Side-chain changes in a minibinder against a MarR family regulator

Target, a MarR family winged helix-turn-helix transcriptional regulator from uncultured Ruegeria sp.: MNESGVKDSIEDRDPPEYHLAVLNQKIREMMNLVVRPFGLKLTEWRILQCLRQLNTLTINDLSEMAVIERTVTSRLVDKLVARELVEKTSLPNDRRSIQVVLTKAGARLVDECDAAVTSARGELFAGLSQKNLQAFNATLVQLQQNAATVFRSRSGGGFASTPQPRKTGNR

Starting minibinder, 70 residues: SILDFLDGMNKDELRAYLNEHPEETKRRFKELMDAGYDPRDLAQALFDLMKSKGFGASEILRYVRLFLYN

A model of the two together, with the target as the first chain:
């Protein structure tokens, strides 16, 4: 239905946001299959990936970056600690700020998993040129920016403070 | 250094600069990596700098990936 672009009596059923929802679901399903041989769920891989790119992050930071609810993030981190893939630590000067760091074993696992992810992304984007991919990304960023502008205009009750359009993206 | 340069800006100035000058910013971080700085240490420094200015973690990660891992 949606792939065909077949029109019916309700054309608004197939707007871009519906296609994005379907795409997101299919990508999530694919990615879970890709990471499963490494003993990971997609959400766990997302956490490890964030930690691979940075040295230390709090639970709150991870929740925001991985787009996972905070309580779920904390539970997933505890599971990763039990597997010795991450550790919790405290900063010397801030005992309330629990930091999460990747272990050496965690780093090795995420590096091996990243190779499989890279291969799967290559298959996902097969048939798309670099220019097509860049244009697609630019459109997504513009839509995110537009949505943020609309929500700010409606949520604040302040009708005089409409943000200026920008070239920059917002994720 | 690029980090000192960026630290001199407030949140709005920094966001505007990073979005208007992405290639220059990427090049200046690359110069540090070529000089032997660890990308993870640079990423953490940028993250901490931007957190101190009130940026959210998701937005910061986007810039970290753009400038240090792309």
């Amino acid at each position: 239905m949606n792939e065909s672009g077949v029109k019916d009596s309700i054309e608004d059923r197939d707007p871009p946001e519906y296609h994005l929802a379907v795409l997101n679901q299919k990508i999530r399903e694919m990615m879970n299959l890709v990471v499963r041989p490494f003993g990971l769920k997609l959400t766990e891989w997302r956490i490890l990936q964030c930690l691979r790119q940075l040295n230390t992050l709090t639970i709150n930071d991870l929740s925001e970056m991985a787009v996972i609810e905070r309580t779920v993030t904390s539970r997933l981190v505890d599971k990763l600690v039990a597997r010795e893939l991450v550790e919790k630590t405290s900063l010397p000067n801030d005992r309330r700020s629990i930091q999460v760091v990747l272990t050496k074993a965690g780093a090795r696992l995420v590096d091996e998993c990243d190779a499989a992810v890279t291969s799967a992304r290559g298959e996902l984007f097969a048939g798309l040129s670099q220019k097509n991919l860049q244009a697609f990304n630019a459109t997504l960023v513009q839509l995110q920016q537009n949505a943020a502008t609309v929500f700010r205009s409606r949520s604040g009750g302040g009708f005089a403070s409409t943000p200026q359009p920008r070239k920059t993206g917002n994720r | 250094s690029i980090l000192d340069f960026l630290d001199g800006m407030n949140k709005d100035e920094l966001r505007a600069y990073l979005n208007e000058h992405p290639e220059e910013t990427k090049r200046r971080f690359k110069e540090l990596m070529d000089a032997g700085y660890d990308p993870r240490d640079l990423a953490q420094a940028l993250f901490d700098l931007m957190k101190s200015k009130g940026f959210g973690a998701s937005e910061i990660l986007r810039y970290v990936r753009l400038f240090l891992y792309n």

The site centred on target residues 49 to 67, where hydrophobic Leu54, Leu57 and Met65 lay among polar Gln53, Asn55 and Thr56 and acidic Asp61 and Glu64. The binder met it with helix 4 (including positions 40 to 51), helix 5 (including 57 to 66) and a terminal loop. All structures and binding effects described here were predicted by computation, not measured. Each design was made from the baseline, the best sequence so far, and every change refers to the binder.

1. In p.Ala43Val/p.Phe47Ala/p.Ala57Ser, the replaced Phe47 had rested on target Leu54, Leu57, Asp61 and Met65. Binder Ala43 had grazed target Gln53 and Leu54, and Ala57 had sat against target Asp61, Glu64 and Met65. Predicted affinity was severely compromised, and no reliable binding mode emerged. Removing the ring may have emptied a hydrophobic contact, though the changes could not be separated.

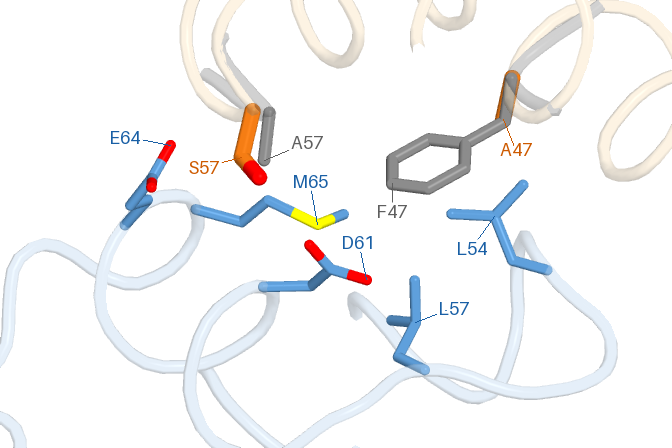
p.Ala57Ser/p.Phe47Ala laid onto the baseline pose, with old side chains gray, new ones orange and target Leu54, Leu57, Asp61, Glu64 and Met65 blue. Each close-up shows one of several predicted models, with close polar atoms joined by dashes; the description keeps to bonds found in a majority of the models.

2. With p.Phe47Tyr/p.Ala57Gly/p.Arg65Met, the same ring gained a hydroxyl, position 57 lost its methyl, and methionine replaced an arginine hydrogen-bonded to target Gln53. The changes appeared to impair modelled binding greatly, leaving the binder's placement uncertain. The hydroxyl may have been poorly accommodated on a largely nonpolar patch.

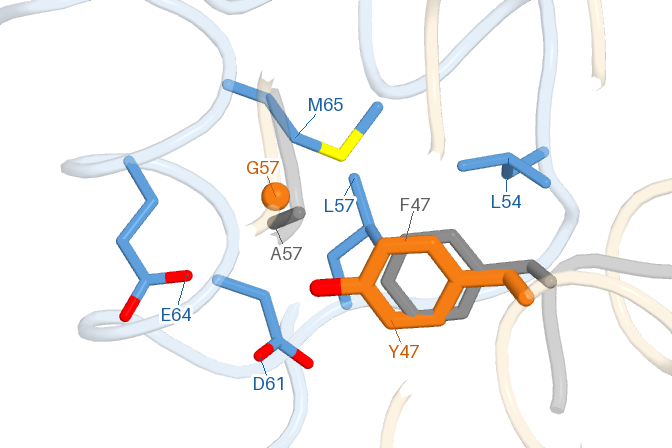
p.Phe47Tyr/p.Ala57Gly beside target Leu54, Leu57, Asp61, Glu64 and Met65.

3. Consider p.Gln44Arg/p.Phe47Ile, which replaced that ring and a glutamine hydrogen-bonded to the target backbone at Asn55 and Thr56. Expected affinity fell far below the baseline, without a convincing complex. Hydrophobicity alone might not suffice at 47, although the arginine could equally have been responsible.

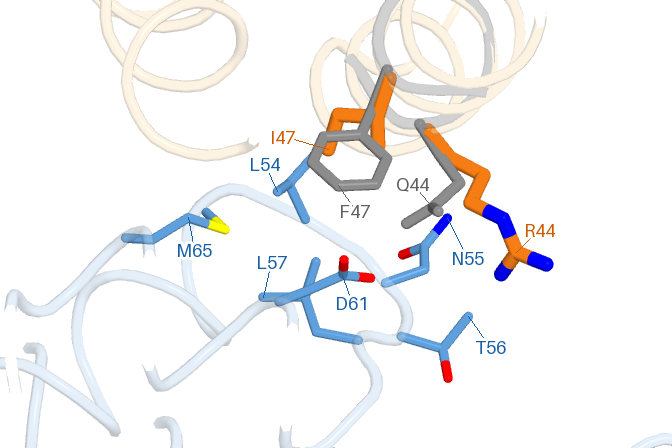
p.Gln44Arg/p.Phe47Ile laid onto the baseline pose, near target Leu54, Asn55, Thr56 and Met65.

4. The p.Gln44Thr/p.Leu61Val variant shortened that glutamine and a leucine lying against target Met65. It showed greatly reduced predicted binding. Thr44 bonded to target Asn55 but not Thr56, Val61 still touched target Met65, and binder Ser58 lost its hydrogen bond to the target's Glu64 backbone. The shorter side chains probably spanned the interface less well.

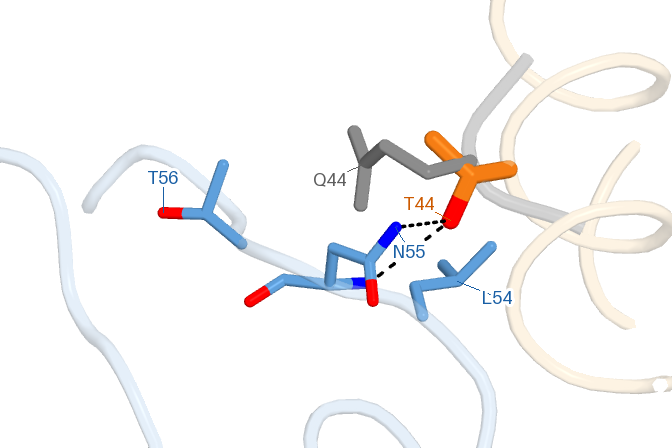
p.Gln44Thr with target Leu54, Asn55 and Thr56.

5. In p.Asn19Glu/p.Arg40Lys/p.Ala57Ser, the alanine by the target's acidic pair changed along with Asn19, which had no stable contact from helix 2, and Arg40, which had hydrogen-bonded to target Asn55 and the backbone of Leu51, Arg52 and Leu54. The modelled variant seemed to bind about as strongly as the baseline and was not kept. Lys40 lost those bonds but lay against target Arg52, Leu54 and Asn55, while Ser57 added a bond to target Asp61. Either the arginine's bonds mattered little or the gains offset them.

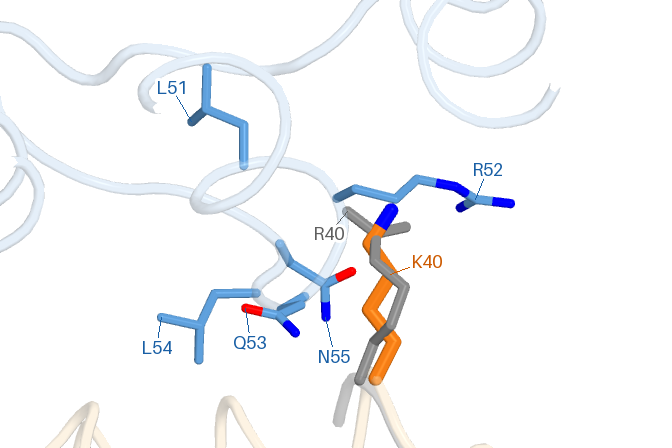
p.Arg40Lys along target Leu51 to Asn55.

6. The changes p.Phe47His/p.Ser58Asn/p.Tyr69Met replaced the ring on the hydrophobic patch, the serine bonded to target Glu64, and a loop tyrosine that leaned on target Gln53 and bonded to its backbone. Computed affinity was badly compromised, and the binder could not be placed reliably. A polar imidazole plausibly substituted poorly for the phenyl ring, and losing the tyrosine may have added to the cost.

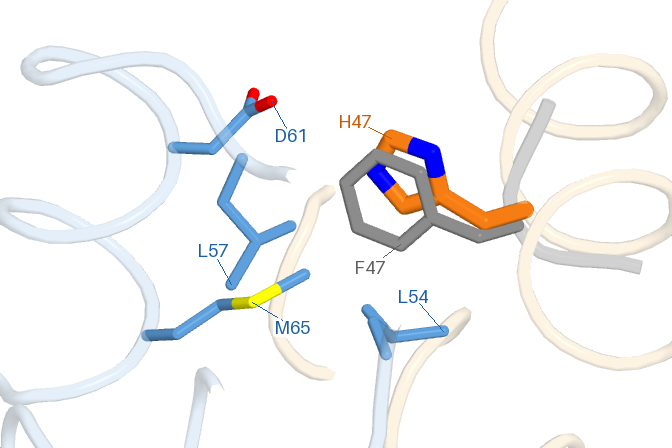
p.Phe47His with target Leu54, Leu57, Asp61 and Met65.

7. With p.Ser58Asn/p.Tyr69His, the partners of the target's Glu64 and Gln53 backbones changed while binder Phe47 stayed. The pair appeared to impair predicted binding. Asn58 kept the backbone bond and added packing against target Met65, but His69 made no lasting contact, and binder Arg65 stopped resting on target Gln53. That suggested the loss lay around Gln53.

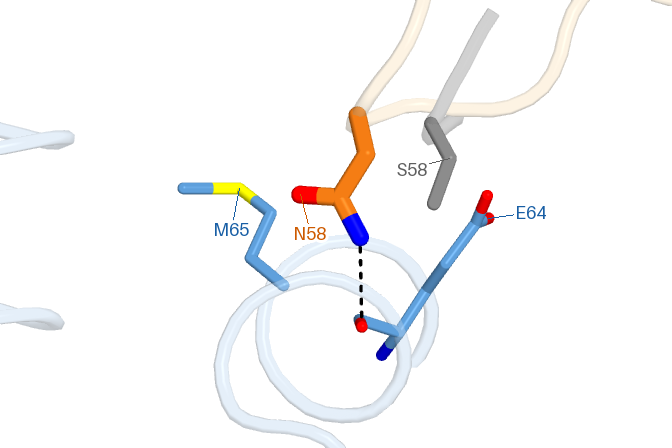
p.Ser58Asn beside target Glu64 and Met65.

8. Consider p.Phe47Ser/p.Arg62Lys, which removed the ring from the hydrophobic patch and exchanged an arginine lacking stable target contacts. Expected affinity was lowered. Ser47 only brushed target Leu54, while binder Arg40 gained contact with target Arg52. Lost ring packing was the likely cost, though the contacts did not explain why it was milder than in earlier designs lacking Phe47.

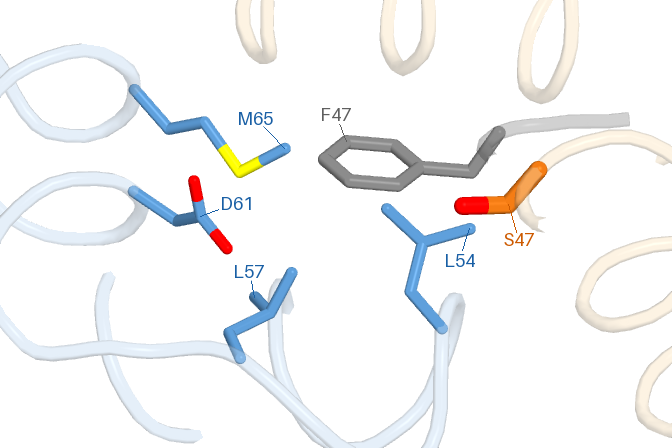
p.Phe47Ser with target Leu54, Leu57, Asp61 and Met65.

9. The p.Arg40Ile/p.Leu61Tyr/p.Arg65Glu variant altered residues that had engaged, respectively, the target backbone around Arg52, Met65 and Gln53. It showed essentially unchanged predicted binding and was not kept. Ile40 lay against target Leu54 and Asn55 without hydrogen bonds, and Glu65 still bonded to target Gln53. Tyr61 spanned target Cys50, Gln53 and Met65 and also bonded to Gln53. Gains there may have balanced losses elsewhere.

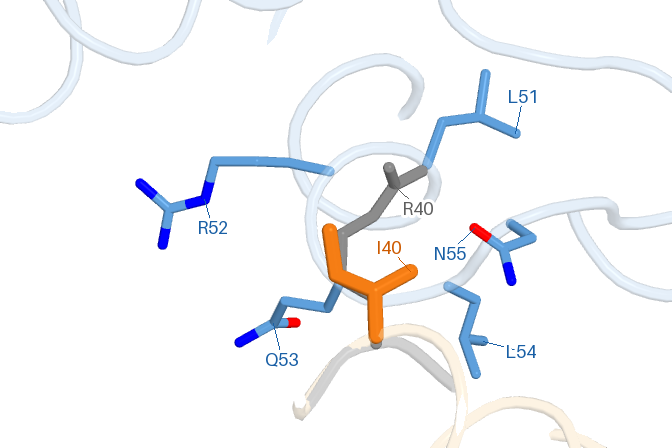
p.Arg40Ile along target Leu51 to Asn55.

10. In p.Ser58Ala/p.Arg65Trp/p.Leu66Lys, the serine and arginine had bonded to target Glu64 and Gln53, whereas the leucine had no regular partner. The modelled variant seemed to bind less strongly than the baseline. Ala58 only skimmed target Glu64 and Met65, and neither Trp65 nor Lys66 held a contact, so the cost probably came from surrendering interactions without replacing them.

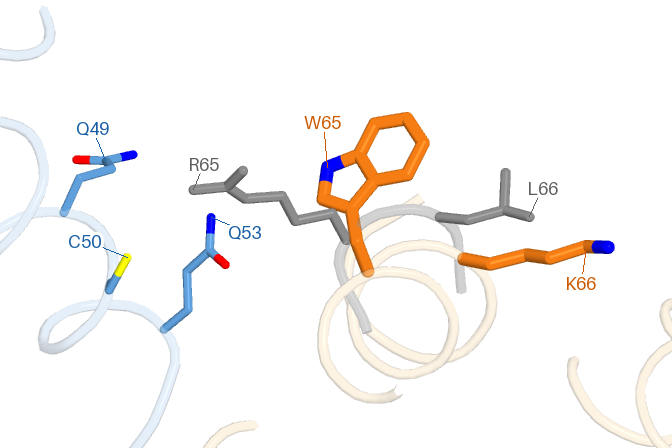
p.Arg65Trp/p.Leu66Lys with target Gln49, Cys50 and Gln53.

11. The changes p.Gln44Trp/p.Leu61Phe put aromatics in place of the glutamine on the target's Asn55–Thr56 backbone and the leucine on its Met65. Predicted affinity was compromised. Trp44 met target Leu54 and Phe61 met target Cys50 and Met65, but hydrogen bonds from binder positions 44, 58 and 65 disappeared. Extra nonpolar contact apparently did not repay those losses.

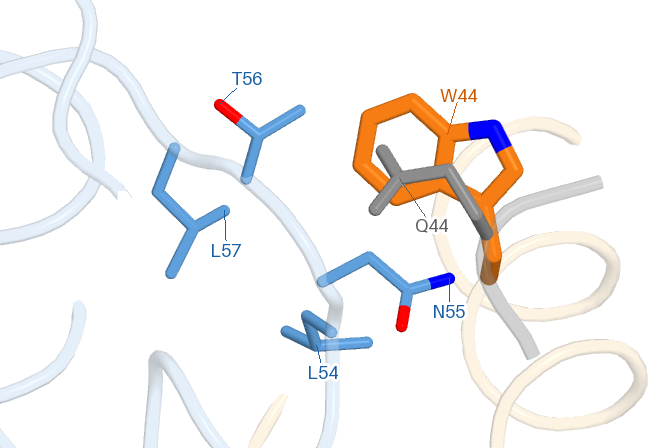
p.Gln44Trp along target Leu54 to Leu57.

12. With p.Ala57Gly/p.Leu61Tyr, the methyl against target Asp61, Glu64 and Met65 was removed, and the leucine on target Met65 became tyrosine. The pair appeared to improve computed binding and became the baseline. Tyr61 again covered target Cys50, Gln53 and Met65 and bonded to Gln53, while Gly57 kept only its backbone bond to target Glu64. The binder shifted, bringing its Ala43 and Gln44 against target Leu54, at the expense of Ser58's hydrogen bond and Arg65's contacts. Tyrosine probably suited this mixed surface by offering both a ring and a hydroxyl, though its effect was not isolated.

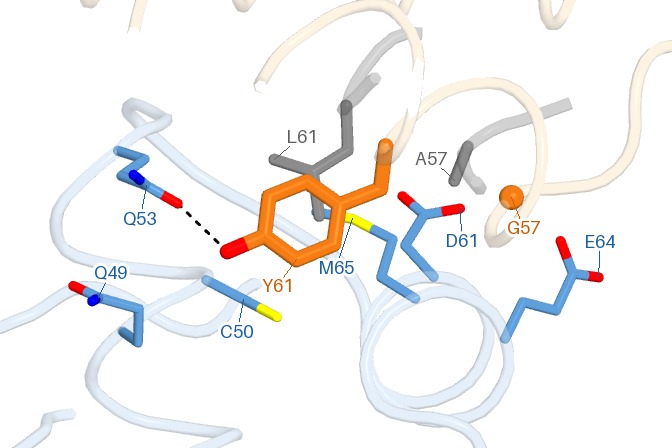
p.Ala57Gly/p.Leu61Tyr with target Cys50, Gln53, Asp61, Glu64 and Met65.

13. Consider p.Arg40Leu/p.Asp41Leu/p.Gln44Leu, which replaced the helix 4 residues hydrogen-bonded to target Asn55 and the surrounding backbone. Expected affinity dropped far below the baseline, and no dependable complex formed. Leucine side chains cannot hydrogen-bond, so the target loop's polar groups were presumably left without partners.

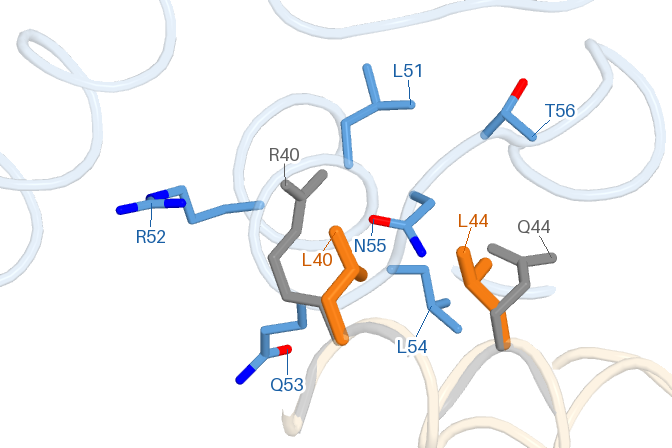
p.Arg40Leu/p.Gln44Leu laid onto the baseline pose, along target Leu51 to Thr56.

14. The p.Phe47Lys/p.Tyr61Pro/p.Tyr69Ile variant exchanged the aromatics covering the target's hydrophobic patch, Cys50 and Gln53. It showed sharply reduced predicted binding, with no trustworthy placement. A charge on the patch, a proline within helix 5 and the loss of the loop tyrosine could each have contributed.

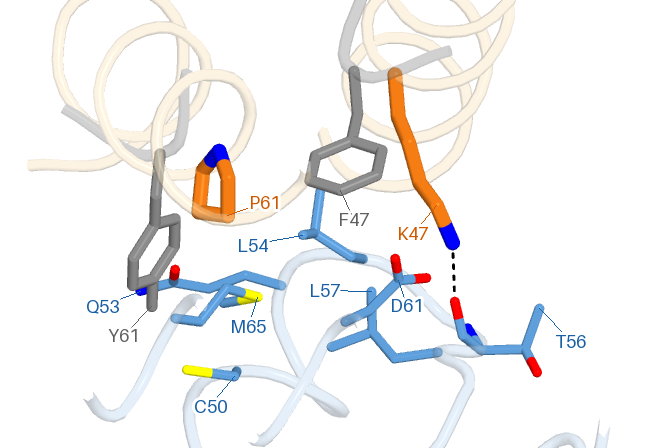
p.Phe47Lys/p.Tyr61Pro with target Cys50, Gln53, Leu54, Leu57 and Met65.

15. In p.Gly57Ala/p.Ser58Gln/p.Leu66Lys, the glycine's backbone had bonded to target Glu64, the serine had grazed target Glu64, Met65 and Val67, and the leucine had no stable contact. The modelled variant seemed to bind more strongly than the baseline and replaced it. Ala57 regained its packing on target Asp61, Glu64 and Met65, and Gln58 lay against Glu64 and bonded to its backbone. Binder Lys66 found no partner, and Lys51 lost a salt bridge to target Glu64. Closer packing around the acidic pair was the likeliest benefit.

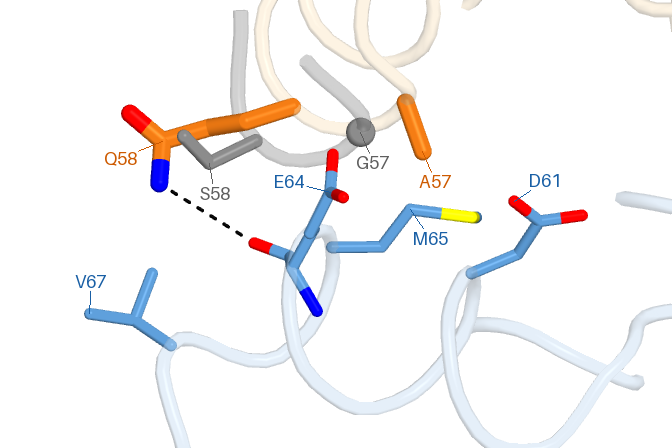
p.Gly57Ala/p.Ser58Gln with target Asp61, Glu64, Met65 and Val67.

Design 15 was the best overall, with a confidently modelled interface and predicted binding far better than at the start. Its net changes were p.Ser58Gln/p.Leu61Tyr/p.Leu66Lys.

Final sequence: SILDFLDGMNKDELRAYLNEHPEETKRRFKELMDAGYDPRDLAQALFDLMKSKGFGAQEIYRYVRKFLYN

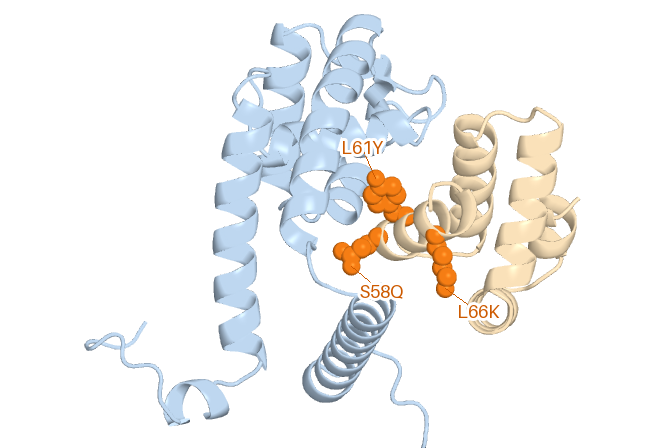
The final complex, with the target pale blue, the binder pale orange and the side chains of p.Ser58Gln/p.Leu61Tyr/p.Leu66Lys as orange spheres.

For this target, the predictions favored aromatic packing bordered by hydrogen bonds. Binder Phe47 covered target Leu54, Leu57 and Met65, Tyr61 extended that cover to target Cys50 and Gln53, and Tyr69 also held Gln53. On helix 4, polar Gln44 and Asp41 served the target's Asn55 loop, and Lys51, never varied, paired with target Asp61. On helix 5, a small residue at 57 and glutamine at 58 suited the surface around target Glu64. Binder positions 40 and 65 seemed more tolerant.

The predictions disfavored designs that replaced binder Phe47, Gln44 or Tyr69, put valine or proline at 61, or made the polar cluster on helix 4 hydrophobic. Because changes always came in groups, each preference remained an inference, but the most consistent was to keep the phenyl ring on the hydrophobic patch and hydrogen-bonding partners on the loop beside it.